# Substitutions in a nanobody against glutamate 5-kinase

Target, bacterial glutamate 5-kinase: MPRRLRLKNRKRWIFGAPPAGEITVDEGATAAILERGSSLLPKGIKSVTGNFSRGEVIRICNLEGRDIAHGVSRYNSDALRRIAGHHSQEIDAILGYEYGPVAVHRDDMITR

Starting nanobody, numbered sequentially along the chain: QVQLQESGGGLVQAGGSLRLSCAKSGRTSSILAVGWFRQAPGKEREFVAAIWRYSGSTNYADSVKGRFTILRDKGMNTAYLQMNSLEPEDTAVYYCAAHVLVGDNDGTYFFWGQGTQVTVSS

Here is the predicted structure of the unmutated complex.
């Protein structure tokens, strides 16, 4: 059966990988991530840099370019560009498929 | 689900070497990273090494840097831990682990196997 890995061991895995790309998020998403420990939703995404697959580690930056978190992307970079700024309910209509409502799940995110 | 089978453990003298193998089966395409943890008697399971699927980046616990090397095939079907310059403090059950993206609404999961005993005698 799968088990949740303790936080320090997740930090070793996530921060140990060089980011494959970067997601820039708006002020609301920044506050949600840093203050409330929330998942990153597509509507909070302003831009996506780099080319990466679903499941790769990416850097999350605020509007000033400051690295605020690293996390595992639930969508590839092209998909993220298409759904950026949209509500999660729109994902299937935009992409023709859905891998759930978040771009980066809170459990796969390590804030800085 | 992902299933993991470790092999290669045993008894070795201090200063010796062993290579552990981890064979993976099941939904292996969802694996993001593979790694090794170990647990000595009376201690918590601790991180040893990991290798990330896409980048090939590696990460090691400080206590094994320079002595242990994690390797994998391109498909992540088999991962290896080459352990050199073994010390009695390396004695533990070694577990292969996989960091996996499975559910649409959940975070990632870890799976690990039954473990393989490594005993380093002085």
């Amino acid at each position: 059966m799968p088990r949740r890995l303790r936080l320090k061991n997740r930090k070793r895995w996530i921060f140990g990988a060089p980011p494959a790309g970067e997601i820039t998020v708006d002020e609301g998403a920044t506050a949600a991530i840093l203050e409330r420990g929330s998942s990153l939703l597509p509507k909070g995404i302003k831009s996506v840099t780099g080319n990466f697959s679903r499941g790769e580690v990416i850097r999350i930056c605020n509007l000033e370019g400051r690295d605020i978190a690293h996390g595992v992307s639930r969508y590839n970079s092209d998909a993220l560009r298409r759904i950026a700024g949209h509500h999660s309910q729109e994902i299937d209509a935009i992409l023709g498929y859905e891998y759930g409502p978040v771009a980066v799940h809170r459990d796969d995110m390590i804030t800085r | 689900q992902v299933q993991l089978q470790e092999s290669g453990g045993g008894l070795v003298q201090a200063g010796g070497s062993l290579r552990l193998s981890c064979a993976k089966s099941g939904r292996t395409s969802s694996i993001l990273a593979v790694g090794w943890f170990r647990q000595a008697p009376g201690k918590e399971r601790e991180f040893v090494a990991a290798i990330w699927r896409y980048s090939g980046s590696t990460n090691y616990a400080d206590s094994v840097k320079g002595r242990f090397t994690i390797l994998r095939d391109k498909g992540m079907n088999t991962a290896y831990l080459q352990m050199n310059s073994l010390e009695p403090e390396d004695t533990a059950v070694y577990y292969c682990a996989a960091h996996v993206l499975v559910g649409d609404n959940d975070g990632t999961y870890f799976f690990w196997g039954q473990g393989t005993q490594v005993t380093v005698s002085s």

Every structure and binding outcome here is a prediction drawn from a modeled interface, not a measurement.

## CDR1, CDR2 and the adjoining CDR3 contacts

Carrying G35D, Y54S and N59D, the binder is predicted to bind far less readily than the starting design. Originally, binder Gly35 grazes target Trp13, Tyr54 rests on target Ser53 and Glu56, and Asn59 hydrogen-bonds to the backbone of target Arg12. The mutant cannot be placed reliably. A charge beside the tryptophan may be costly, but no substitution is tested alone.

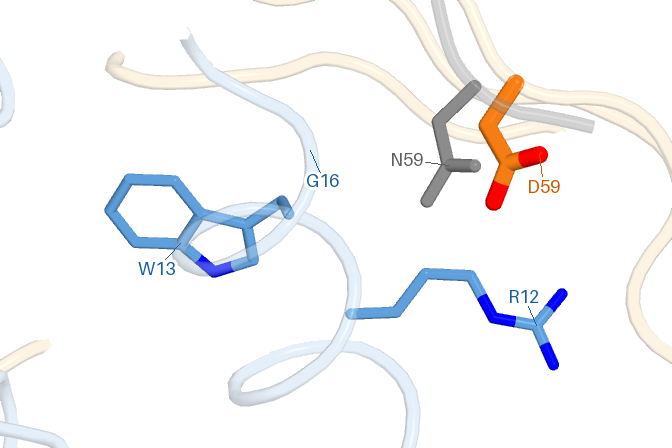
N59D near target Arg12, Trp13 and Gly16, with the old side chain gray, the new one orange and target residues blue. In every panel, a dashed line is a polar contact in that particular model; a bond that most other predictions lack is treated as absent in the text.

For A33L, G35A, Y54H and S57G together, predicted binding suffers badly. In the starting design, which remains the running best, binder Ala33 lies against target Trp13 and Ser57 against target Pro18. The mutant has no dependable bound structure, so crowding by the larger leucine is only one possible cause.

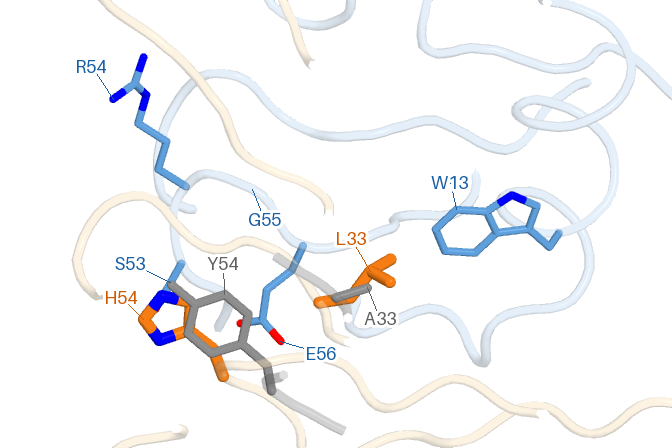
Y54H and A33L with target Trp13, Ser53 and Glu56.

Under G35L, L101F and D106E, modeled binding is better. Binder Phe101 keeps the leucine's contacts with target Arg54 and Arg74 and adds Gly55 and Val72, while binder Glu106 retains a backbone hydrogen bond to Arg74. The binder shifts, its Phe47 and Ala50 leave target Trp13, and its Leu35 finds no stable partner. The broader aromatic surface plausibly helps, and all three substitutions carry forward.

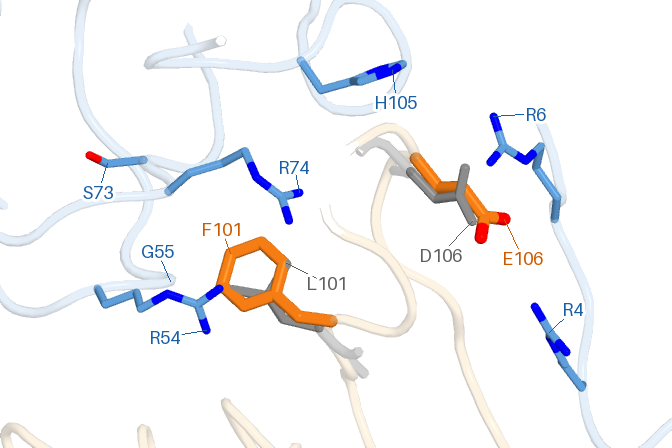
L101F and D106E beside target Arg54, Gly55 and Arg74.

## CDR3 and the surface around target Gly55

Relative to the running best, V102H, E106Y and Y109A sharply lower predicted affinity. Beforehand, binder Val102 contacts target Arg4, and Tyr109 contacts target Arg4 and Arg6. Lost packing or added bulk could be responsible, but the mutant yields no trustworthy complex to distinguish them.

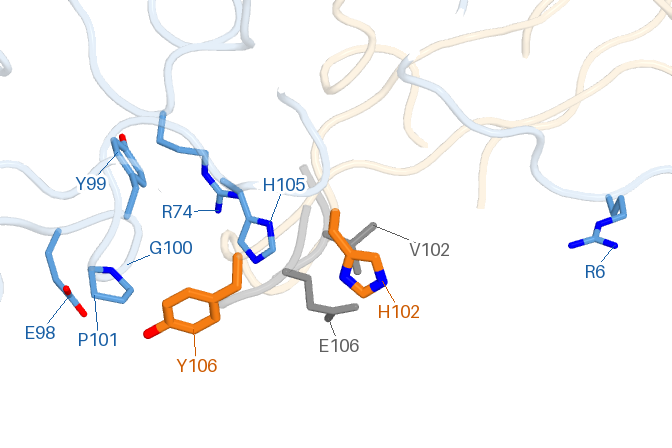
E106Y and V102H with target Arg6, Arg74 and Tyr99.

With H99K, computed binding weakens greatly. Binder His99 sits against target Ile14 and Val72, and the lysine mutant has no well-defined placement. These nonpolar neighbors probably offer little compensation for burying a positive charge.

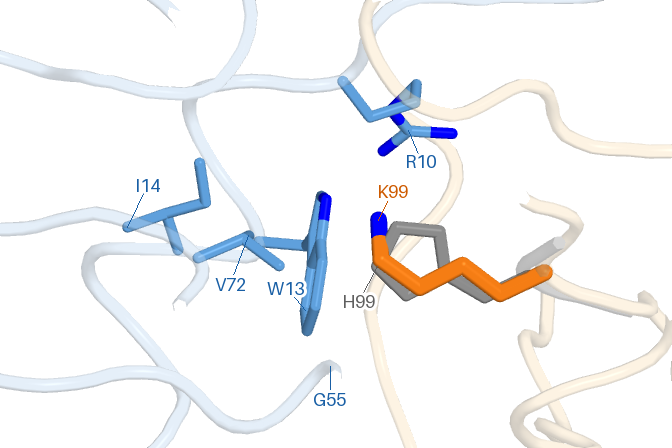
H99K among target Trp13, Ile14 and Val72.

Given L32V, the binder is expected to bind more readily, and this mutant becomes the running best. Valine contacts target Gly55 just as leucine does. Elsewhere, binder Asn59 reaches target Pro18 and Phe101 leaves target Val72. A shorter side chain may fit more comfortably against the glycine, though the contacts do not clearly explain the gain.

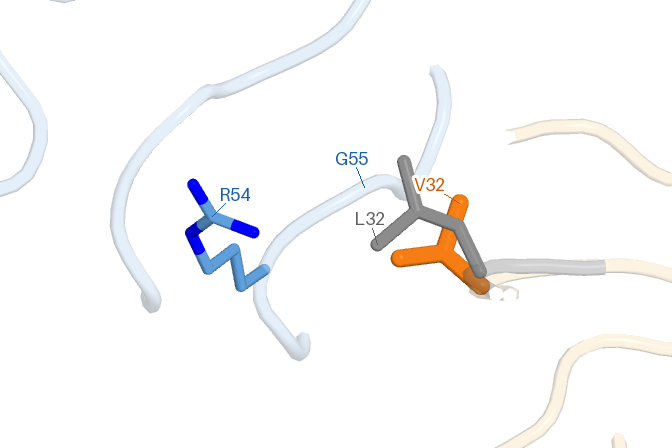
L32V next to target Arg54 and Gly55.

As for the reversion F101L, predicted binding suffers greatly. Leucine still meets target Arg54 and Arg74 but misses Gly55, and binder Asn59 loses a hydrogen bond to the backbone of target Gly16. This isolated change supports keeping phenylalanine, whose flat ring likely covers the glycine and the arginines more fully.

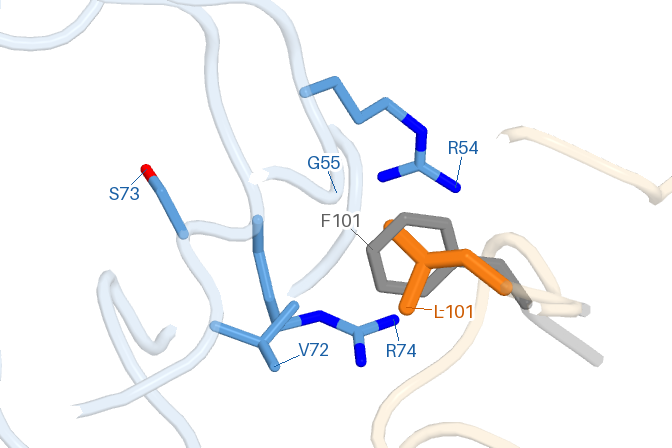
F101L against target Arg54, Gly55 and Arg74.

## The patch around target Trp13

Under H99L, modeled binding is essentially unaffected, and the running best stays. Binder His99 now contacts target Trp13 and Val72, whereas leucine keeps only Trp13, and some hydrogen bonds disappear elsewhere. Set beside the lysine result, this suggests that the site tolerates a neutral side chain much better than a charged one.

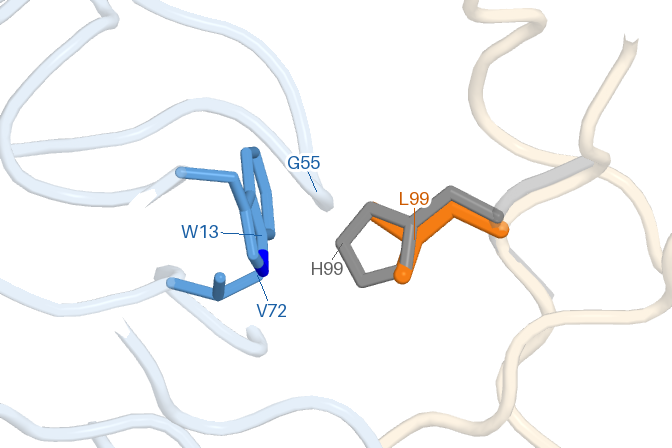
H99L with target Trp13, Gly55 and Val72.

With the running best as the baseline, L35G, H99L and Y109S raise predicted affinity, and all are retained. Binder position 35 goes from pressing on target Trp13 to merely brushing it, Leu99 contacts that ring, and position 109 stays marginal. The binder repositions, bringing its Ala33 onto Trp13 and Phe37 onto target Asn9 while giving up contacts with target Glu56. Since H99L alone is neutral, the gain presumably involves the smaller residues, which may let the surfaces settle together.

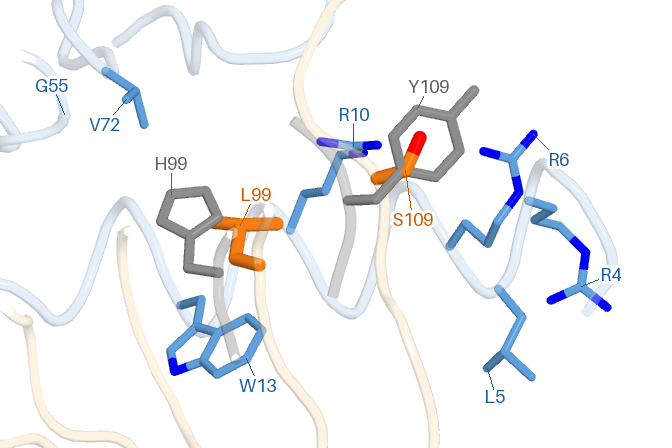
H99L and Y109S near target Arg4, Arg10 and Trp13.

With Y54Q, A97L, E106N and F110I, computed binding improves, giving a new running best. Binder Leu97 offers target Trp13 a larger nonpolar side chain, while Ile110 keeps target Arg10 but drops the phenylalanine's contacts with Asn9 and Trp13. Binder Gln54 stays on target Ser53, and Asn106 preserves the backbone bond to target Arg74. Binder Trp52 and Asn59 gain hydrogen bonds to the target backbone at Gly55 and Trp13, respectively. Repacking around Trp13 may underlie the benefit, but the credit belongs to the set.

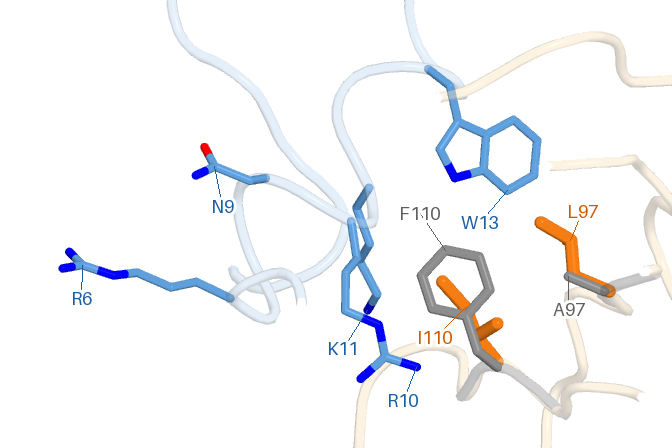
F110I and A97L beside target Asn9, Arg10 and Trp13.

Bearing A50F, the binder is predicted to bind less readily. Both residues contact target Trp13, but in the mutant binder Trp52 loses that ring, and the newly formed hydrogen bonds of binder Trp52 and Asn59 vanish. The phenylalanine appears to crowd out its neighbors.

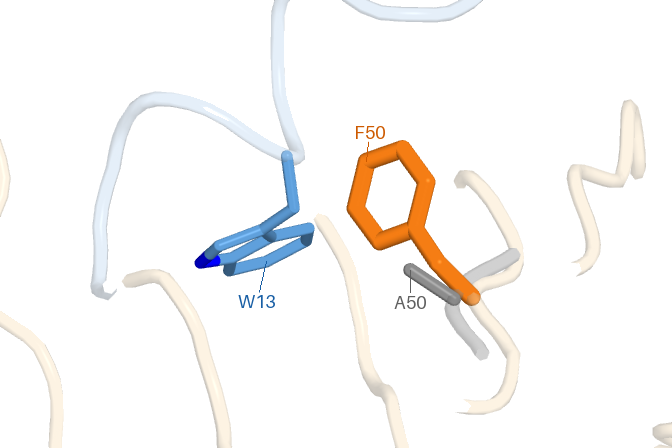
A50F against target Trp13.

## CDR3 along target Arg74 and His105, and the neighboring loops

In the case of G103E, G107H and I110D, modeled binding suffers. Binder Asp110 turns packing against target Arg10 into a salt bridge, and His107 engages target His105 and Asp107, which glycine only skims. However, binder Glu103 loses the glycine's backbone bond to target Arg74, the complex shifts, and binder Leu99 leaves target Ile14. The new charge pair apparently fails to repay the disruption.

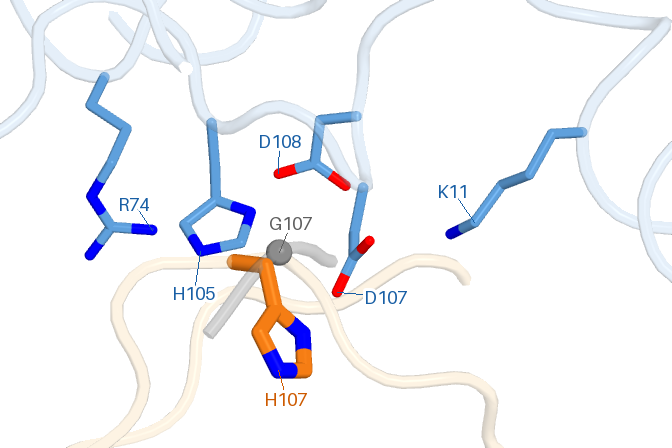
G107H near target Arg74, His105 and Asp107.

Under N106S, G107A and T108H, predicted binding is far worse. Binder Ser106 keeps the backbone bond to target Arg74, and Ala107 meets target His105 and Asp107. Binder His108 still bonds to target Asp108 but trades the threonine's hydrogen bonds with target Lys11 for contacts with Arg10. As the binder moves, its Val32, Phe47 and Trp52 leave target Gly55, Trp13 and Ile14, respectively, suggesting that local bulk disturbs distant packing.

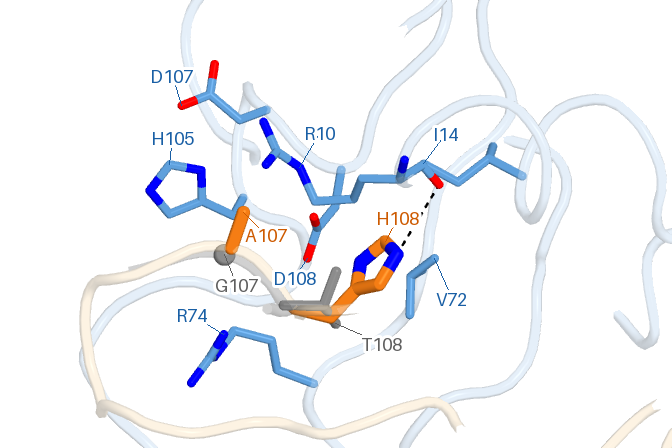
T108H and G107A with target Arg10, His105, Asp107 and Asp108.

Against the running best, S55V, L97G, D104K and G107N lower expected affinity steeply. Binder Gly97 surrenders most of the leucine's contact with target Trp13, and Lys104 loses the aspartate's hold on target Tyr99 and Gly100. Binder Val55 and Asn107 make only glancing contact in the shifted complex. A gap beside Trp13 is a plausible contributor, although it is not isolated.

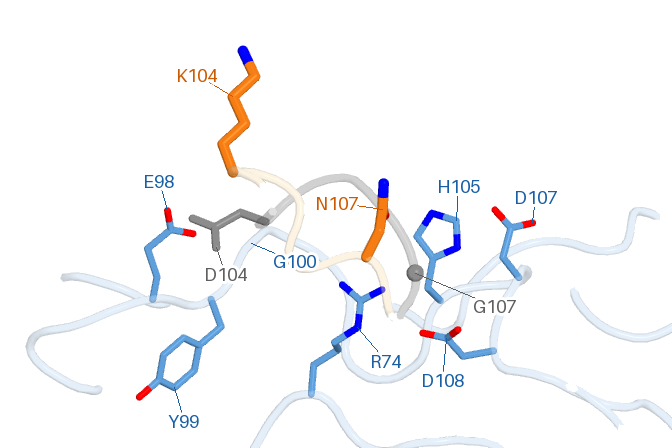
G107N and D104K near target Arg74, Tyr99, Gly100 and His105.

With S55F, N59D and N105M, predicted binding weakens severely. In the running best, binder Asn59 bonds to the backbone of target Trp13, and the backbone of binder Asn105 bonds to target His105. No credible complex emerges, as with the earlier N59D mutant. Aspartate cannot donate a hydrogen bond as asparagine does, which could matter in both, but each carries other substitutions.

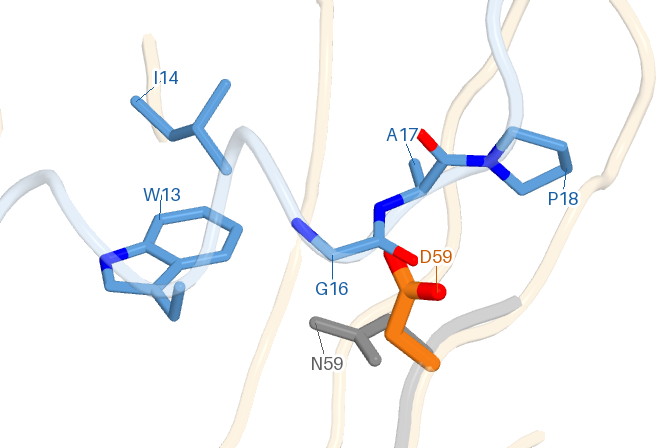
N59D laid onto the earlier design's pose, near target Trp13, Gly16 and Pro18.

Once it carries V32S, F101S and N106P, the binder is expected to bind far less readily. The serines remove nonpolar surface that covers target Gly55, and proline constrains the binder backbone where it bonds to target Arg74. Either change could hurt, but the mutant's placement is too uncertain to tell.

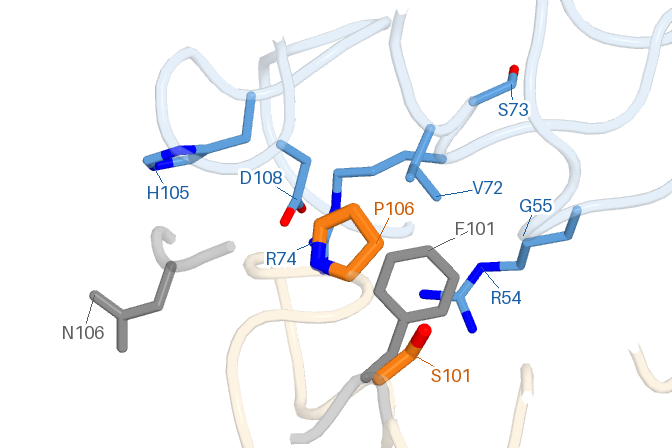
N106P and F101S laid onto the earlier design's pose, beside target Arg54, Gly55 and Arg74.

## The whole interface

The best design overall is the mutant that adds Y54Q, A97L, E106N and F110I, and it is predicted to bind far better than the start. Its net substitutions are L32V, Y54Q, A97L, H99L, L101F, D106N, Y109S and F110I.

Final sequence: QVQLQESGGGLVQAGGSLRLSCAKSGRTSSIVAVGWFRQAPGKEREFVAAIWRQSGSTNYADSVKGRFTILRDKGMNTAYLQMNSLEPEDTAVYYCLALVFVGDNNGTSIFWGQGTQVTVSS

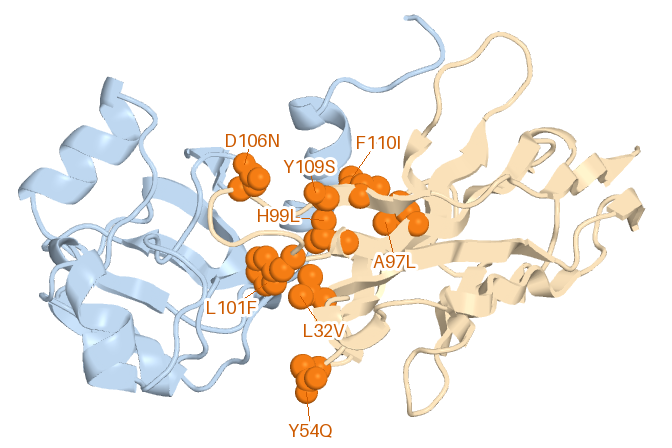
The final complex, with the target pale blue, the binder pale orange and side chains that differ from the start as orange spheres.

The predictions favor a nonpolar cradle for target Trp13, built from binder Phe37, Phe47, Trp52, Leu97 and Leu99, with a small Ala50. Near target Gly55, they favor a compact valine at binder position 32 and an aromatic ring at 101, both supported by single substitutions.

The favored polar contacts run from binder Trp52 and Asn59 to the target backbone, from binder Thr108 to target Lys11 and Asp108, and from the CDR3 backbone to target Arg74 and His105. In the binder, the predictions argue most directly against lysine at 99, a bulky ring at 50 and losing the ring at 101. Combined mutants also caution, less conclusively, against aspartate at 59 and against replacing Gly103 or Gly107, even when the replacement adds local contacts.